# A nanobody against a stress-response A/B barrel protein

The target was a stress-response A/B barrel domain-containing protein from bdelloid rotifers (Bdelloidea).

Target sequence: MLRRAVNGAQSLRHVVLFKFKDTASPADVAKIEREFRALATVKVPQVRQFESGAHVGKENLNQGFTHAFLLTFDNEQDRDTYMAHDDHKAFVKLQQGIVDNKIVLAFWSK

The site was mostly helical, with charged side chains surrounding a small nonpolar patch and a strand running along one side. The binder was a nanobody, which faced this surface with its three variable loops (CDR1, CDR2 and CDR3) and part of its framework.

Starting nanobody: QVQLQESGGGLVQPGGSLRLSCAASGFTSSNAFMSWVRQAPGEGREWVSDIAVRNGMKFYADSVKGRFTIARDNVKNTLYLLMDSLKSDDTAVYYCARRDVRPFEPNSDFDHWGQGTQVTVSS

In silico complex, binder last:
Amino acid sequence: MLRRAVNGAQSLRHVVLFKFKDTASPADVAKIEREFRALATVKVPQVRQFESGAHVGKENLNQGFTHAFLLTFDNEQDRDTYMAHDDHKAFVKLQQGIVDNKIVLAFWSK
Amino acid sequence: QVQLQESGGGLVQPGGSLRLSCAASGFTSSNAFMSWVRQAPGEGREWVSDIAVRNGMKFYADSVKGRFTIARDNVKNTLYLLMDSLKSDDTAVYYCARRDVRPFEPNSDFDHWGQGTQVTVSS
């Protein structure tokens, strides 16, 4: 099946929000940030772009989620390859004991 | 033989600018970050910025976002840090470092370090 290039305006976005356990240290949080960056930019080449940051909102509507990670894929197949990747599985295992909860939202950008 | 050598440090007034360079040699893999890490007197090392070798994606610590720019010249194998709007809190030894990223290792550390270059921000 031939994938058509669009004008570069539309990408598949994968937003991940983390809420950390009360027992997570600043070093634990930095480790999760560092390793997510390595996963998304080095280990899985199908990820086209990766951005992240800590919550800075003034309205305090974050419900305890403090960190956001935005992955960009060219297509659903690349996203599915990322989700099935063994290094992704290893990263999910690393989250145990550190990450309390997560929200994942995927959408096509304009 | 992997080697990293920093240069470009010096004394600068607050609000000033410096460009640090790191000459790199001996690397055989693109699965890595090249990084700047700094250490102020009496403190631990603080990560400042990364660039992914494979695709050039750049990342910054919150303390330097908007003021510092990382860049890499792939032809010369040289890493740069352009430092603008310098503050006294930026005073530190700046190290060039490399972290090789290996499959199935979800907690890798920097494995190659330069000797460091001193940056002093003082009026």

Residues are numbered sequentially along each chain, not by an antibody scheme. All structures and all shifts in binding were computational predictions, and none was checked by experiment. Each candidate was made from and compared with the parent, meaning the best design up to that point.

## CDR2 and the target's T41

With R54Y, the modelled interface deteriorated sharply. Binder R54 had hydrogen-bonded to the backbone of target T41, whereas the tyrosine candidate could not be placed reliably. A rigid ring may be a poor substitute for arginine's long, flexible hydrogen-bond donor.

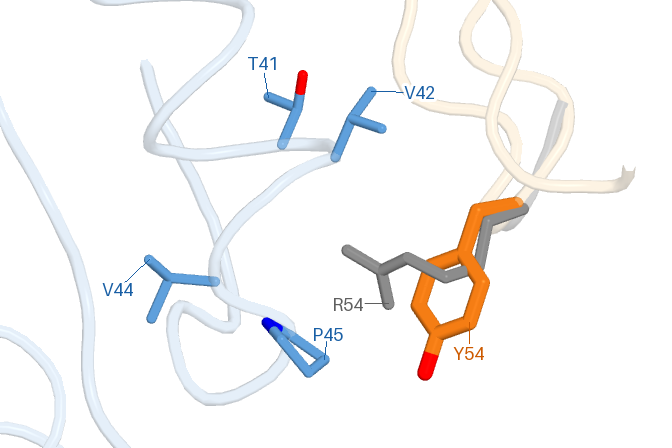
R54Y overlaid on the parent's pose, with the old side chain gray, the new one orange and target T41, V42, V44 and P45 blue. These views use one predicted model apiece and draw its polar contacts as dashes; a bond that most other predictions lack is treated as absent in the text.

M57L made the modelled interface deteriorate. The methionine had rested against target T41, and with leucine the binding geometry became uncertain. Both are nonpolar, so reach or shape probably mattered.

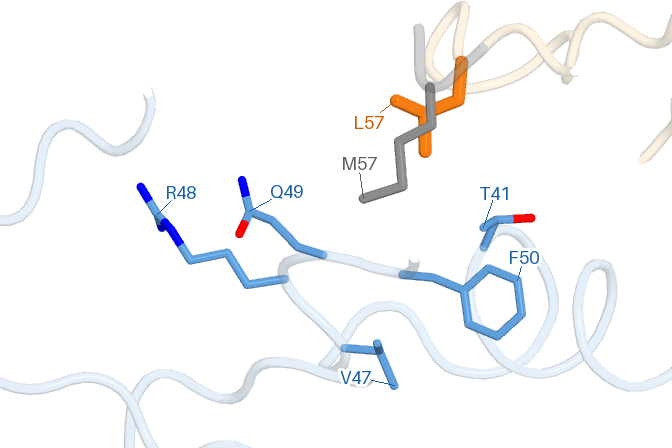
M57L near target T41, R48, Q49 and F50.

F59W brought a large deterioration in the modelled interface. Binder F59 had lain across target R37, T41 and F50, spanning helix and strand. No dependable arrangement emerged with tryptophan, whose larger ring may have been harder to accommodate.

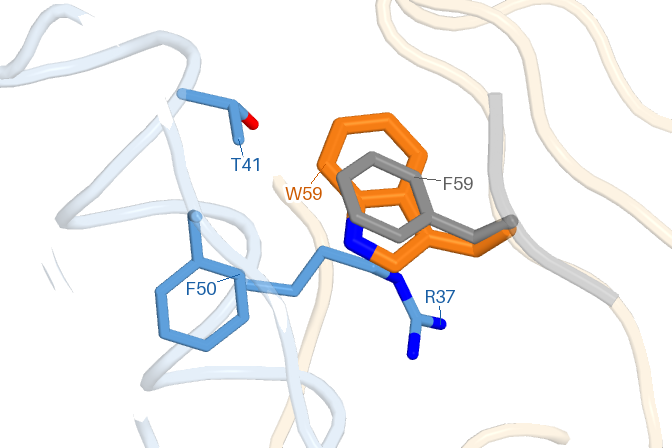
F59W overlaid on the parent's pose, with target R37, T41 and F50.

Under R54Y/R102Y, the modelled interface deteriorated severely. Binder R54 had bonded to the target's T41 backbone, while R102 in CDR3 had only grazed target K43. The candidate's placement was unreliable, but R54Y alone had done the same, leaving the effect of R102Y unknown.

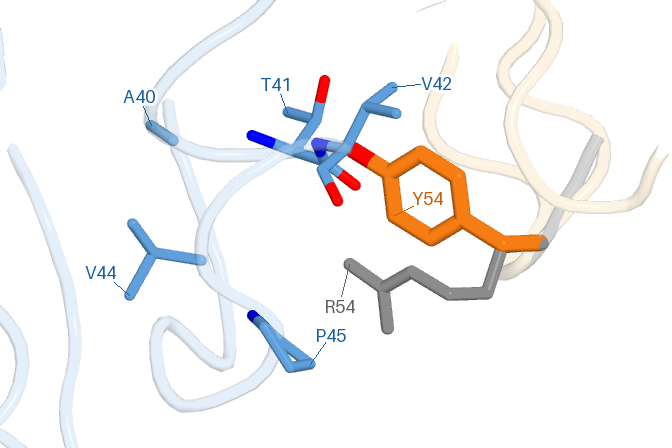
R54Y overlaid on the parent's pose, with target A40, T41 and V42.

The pair N55Q/E105D caused the modelled interface to deteriorate markedly. Binder N55 had hydrogen-bonded to the target's T41 backbone, and binder E105 had brushed target E35 and K43. No trustworthy complex was obtained. Both edits kept the functional group, suggesting that side-chain length mattered at one position or both.

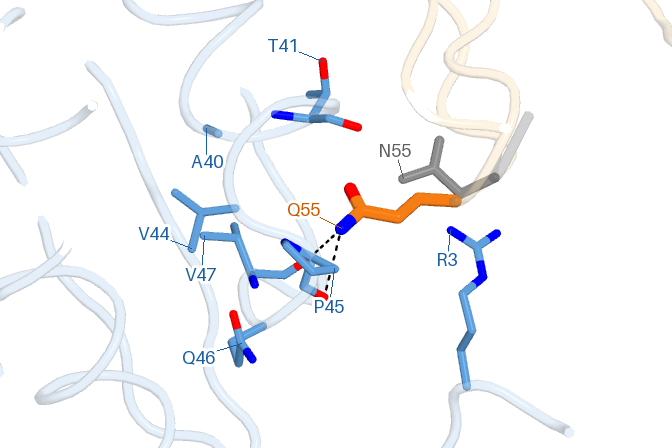
N55Q near target A40, T41, V44 and P45.

## The nonpolar patch at target A38 and V42

F59V/V101E gave a steep deterioration of the modelled interface. It removed the ring lying against target R37, T41 and F50, and put a charge where binder V101 had met target A38, V42 and K43. Either lost packing or a partly buried carboxylate could explain why the nanobody found no clear position.

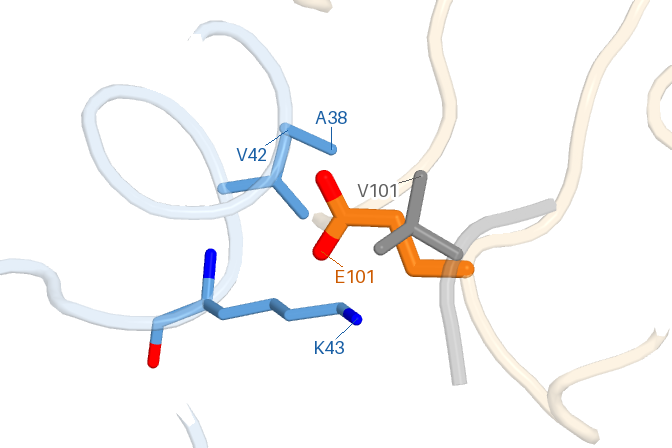
V101E overlaid on the parent's pose, with target A38, V42 and K43.

For V101Q/E105H, the modelled interface deteriorated greatly, and the new contacts could not be assigned. Binder V101 had sat on the nonpolar patch while E105 was peripheral. That made the polar glutamine the likelier cause, although neither edit was tested alone.

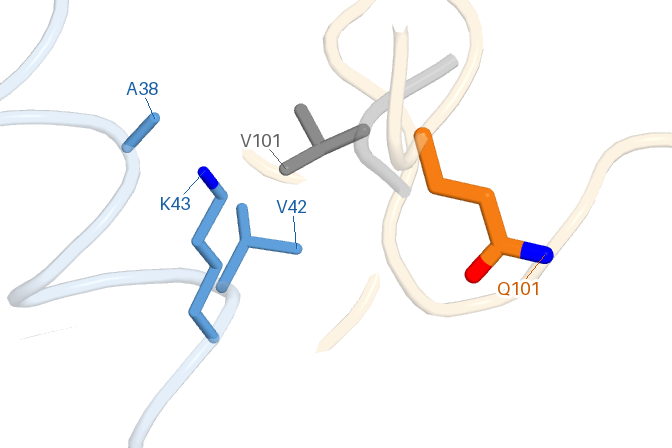
V101Q overlaid on the parent's pose, with target A38, V42 and K43.

With F33I, the modelled interface improved greatly. The CDR1 phenylalanine had contacted target R37, A38 and V42, and isoleucine kept A38 and V42. Elsewhere, binder V101 lost contact with target A38, and binder R99 left target R34 for the vicinity of another positive residue, K43. A compact, branched side chain probably fitted the helix better than the ring. This candidate became the parent.

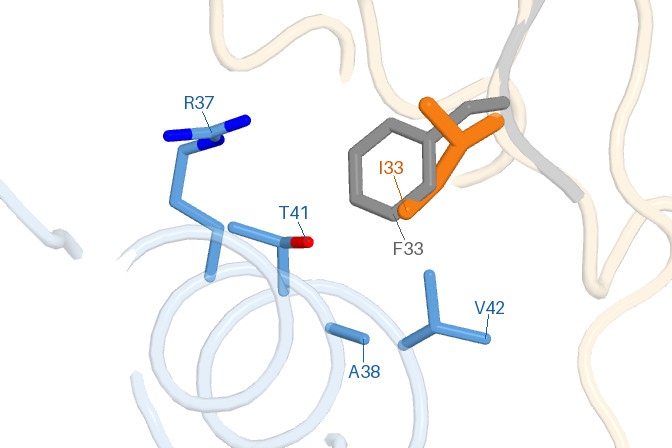
F33I with target R37, A38, T41 and V42.

A52V/F104G improved the modelled interface. Binder A52 had scarcely reached target T41 and V42, whereas valine settled against T41. Glycine at binder position 104 gave up a contact with target D86 but kept the backbone hydrogen bond to D87, which needs no side chain. Binder R99 also returned to target R34 and bonded to its backbone. Fuller packing or a more pliable CDR3 could have helped, and both edits were carried forward.

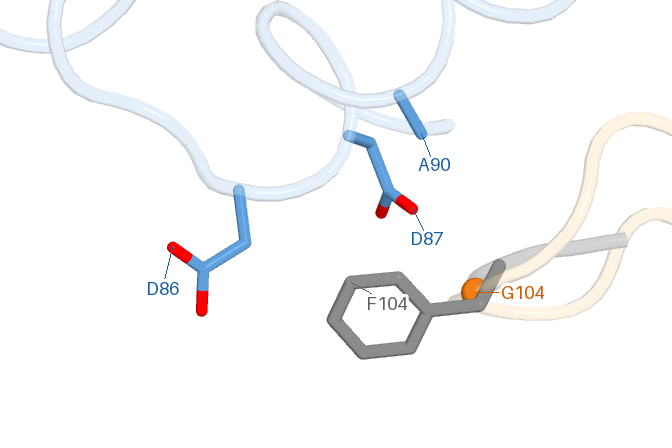
F104G with target D86, D87 and A90.

## Polar and charged contacts of CDR2 and CDR3

After R54Q/N55D, the modelled interface deteriorated sharply. In the parent, R54 had bonded to the backbone of target T41 and V42, and N55 to that of T41. The candidate had no well-defined placement. Aspartate's side chain cannot normally donate a hydrogen bond and glutamine is shorter than arginine, so either edit might have disturbed these bonds.

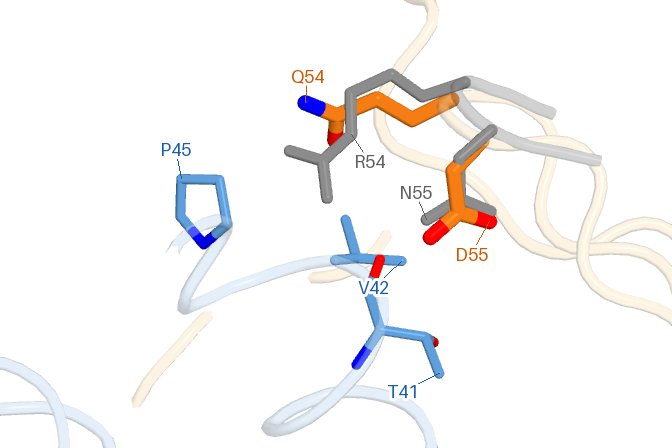
R54Q/N55D overlaid on the parent's pose, with target T41, V42 and P45.

R102L led to a large deterioration of the modelled interface. Arginine and leucine both made only glancing contact with target K43, so the contacts did not explain the result.

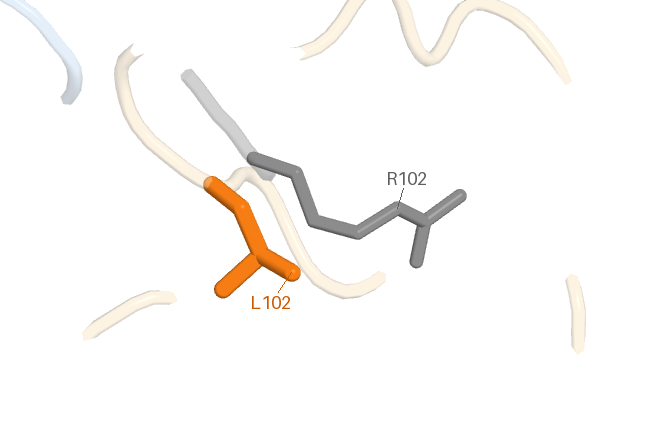
R102L, with no target residue close enough to draw.

On making R99L/P103N, the modelled interface deteriorated. Binder R99 had formed a salt bridge with target E35 and, despite their like charges, had lain against target R34 and bonded to its backbone. Leucine held no lasting contact. Binder N103 gained packing and a hydrogen bond with target D87, which proline had only skimmed, but this apparently did not compensate.

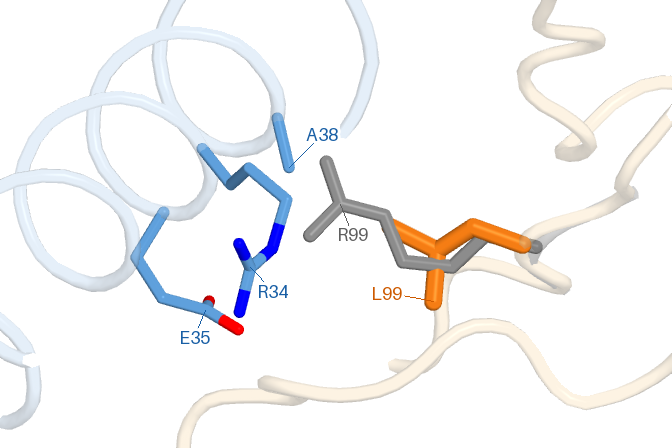
R99L with target R34, E35 and A38.

R99F made the modelled interface deteriorate severely. The ring touched target R34 and A38 but could supply neither the salt bridge nor the backbone bond. Binder N55 also lost its bond to target T41, and binder P106 its contact with target A90. Together with the leucine candidate, this suggested that nonpolar bulk could not replace arginine's polar interactions.

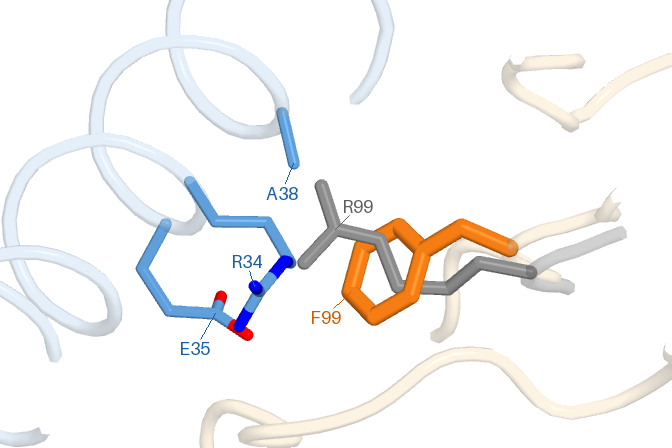
R99F with target R34, E35 and A38.

With M57D/N107K, the modelled interface deteriorated heavily. Binder M57 had leaned on target T41, and N107 had bonded through its backbone to target E35. The candidate's orientation was unresolved. Losing methionine's packing was a plausible cause, as with M57L, though lysine could also have contributed.

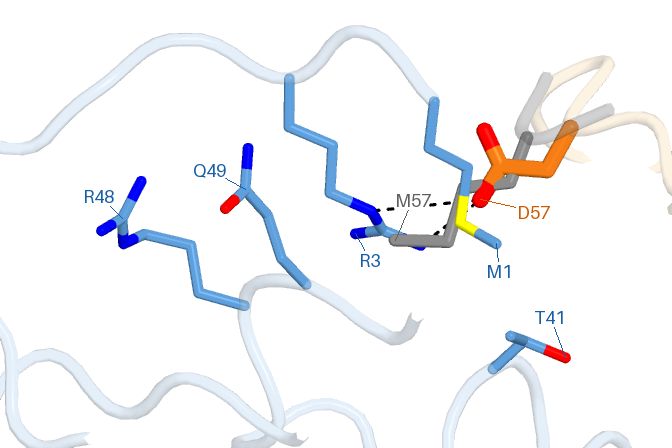
M57D near target T41, R48 and Q49.

## Target R37 and the rim of the site

F59W/N107R produced a marked deterioration in the modelled interface. Tryptophan retained the contacts with target R37, T41 and F50 and added a bond to the F50 backbone, while binder R107 kept the backbone bond to target E35. Target R34 gained contact with binder F110 but lost its bond to the backbone of binder S108. These shifts did not readily explain so large a decline, although F59W had also fared badly alone.

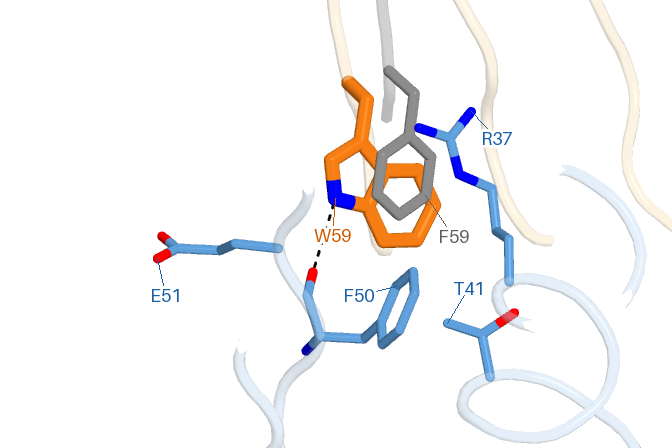
F59W with target R37, T41, F50 and E51.

In the A32D/D50Y candidate, the modelled interface deteriorated steeply. The binder's framework D50 had formed a salt bridge with target R37, and its A32 had hardly met target V42. No reliable complex emerged. Removing R37's charge partner was a likely cause, but the acid at position 32 may have shared the blame.

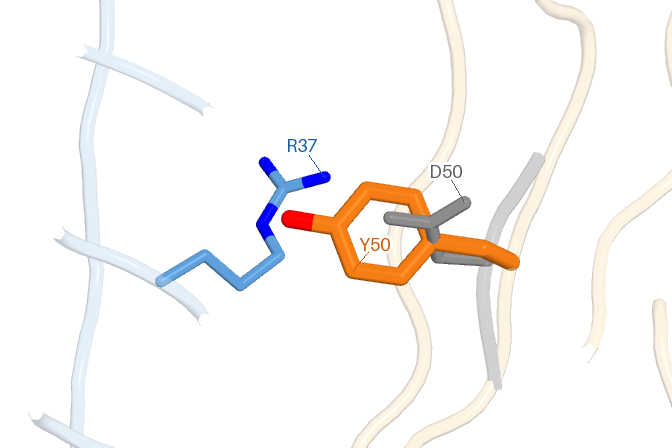
D50Y overlaid on the parent's pose, with target R37.

R102K left the modelled interface essentially unchanged, and the parent was retained. Like arginine, lysine only brushed target K43. The contrast with leucine hinted that positive charge or polarity mattered here, for reasons the contacts did not reveal.

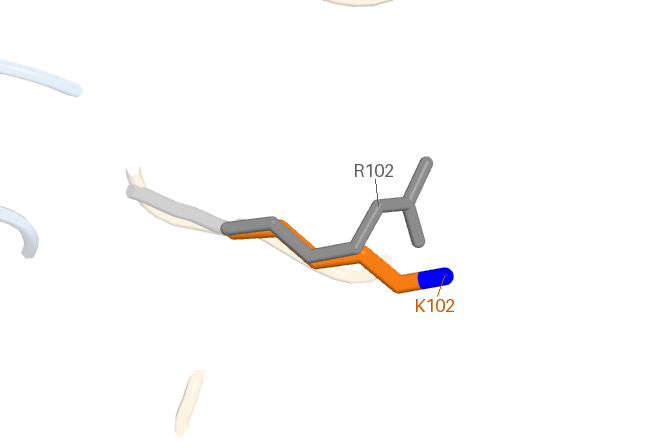
R102K, with no target residue close enough to draw.

A32E caused the modelled interface to deteriorate. Alanine had grazed target V42, and glutamate found no steady partner. In the binder's CDR3, E105 and S108 gained hydrogen bonds to target K43 and E35, respectively. However, binder R99 lost its salt bridge and approached the like-charged target R37, and binder P106 left target E35 and A90. The cost may therefore have been indirect.

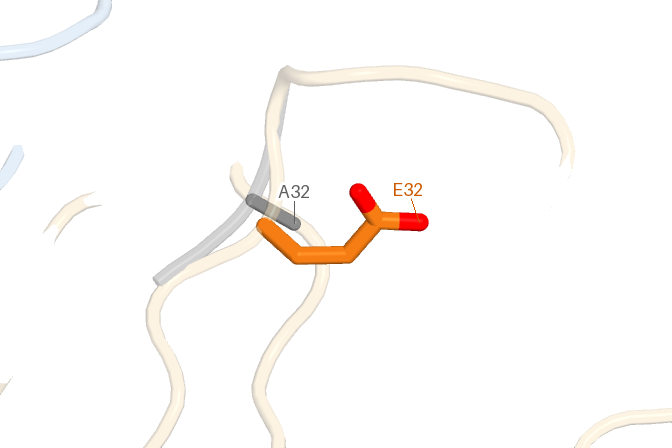
A32E, with no target residue close enough to draw.

With S108T/F110Y, the modelled interface improved. Binder F110 had lacked a stable contact, whereas tyrosine lay against target R34. Threonine kept serine's packing with target K31 and backbone bond to R34, but shed its other contacts with R34 and E35. Binder I33 gained target R37, while binder R99 lost its salt bridge and P106 its contact with target A90. An aromatic ring beside arginine may have outweighed the losses, though the edits were not separated. Both were kept.

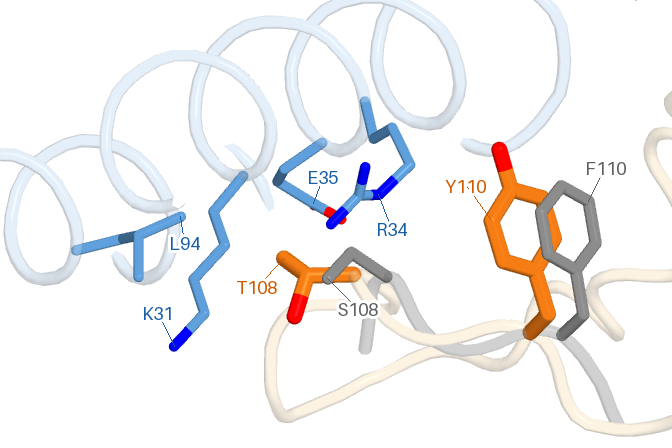
S108T/F110Y with target K31, R34, E35 and L94.

## The interface as a whole

The best design carried F33I/A52V/F104G/S108T/F110Y. Its modelled interface was greatly improved over the start and was predicted with confidence.

Final nanobody: QVQLQESGGGLVQPGGSLRLSCAASGFTSSNAIMSWVRQAPGEGREWVSDIVVRNGMKFYADSVKGRFTIARDNVKNTLYLLMDSLKSDDTAVYYCARRDVRPGEPNTDYDHWGQGTQVTVSS

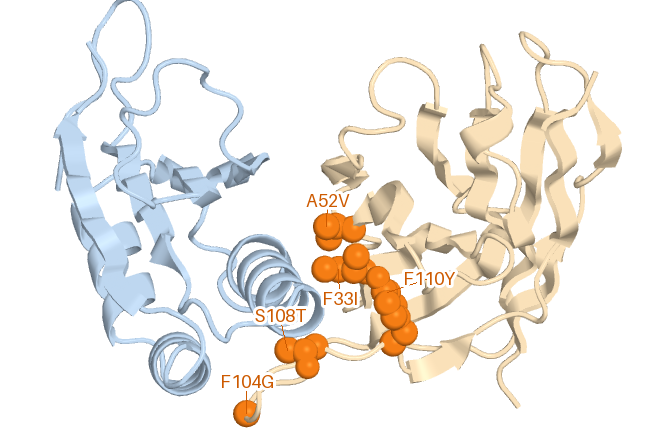
The final complex, with the target pale blue, the binder pale orange and side chains that differ from the start as orange spheres.

Against the target's R37, A38, T41 and V42, the predictions favored closely fitted nonpolar side chains: branched I33, V52 and V101, flexible M57 and the ring of F59. The binder's W47 and acidic D50 completed the contacts with target R37, and its N55 bonded to the T41 backbone.

In CDR3, they favored R99 and Y110 beside target R34, with backbone hydrogen bonds from binder G104, N107 and T108 to target D87, E35 and R34, respectively. They also favored keeping binder R54 and a positive residue at 102, although neither was a main contact in the final complex.

The binder changes to avoid, by these predictions, were larger rings at 33 or 59, leucine at 57, nonpolar replacements at 99 or 102, and an acid at 32. Paired edits argued more tentatively against polar residues at 101 and against replacing D50 or N55. Overall, fit appeared to matter more than bulk, and an added contact did not guarantee stronger predicted binding.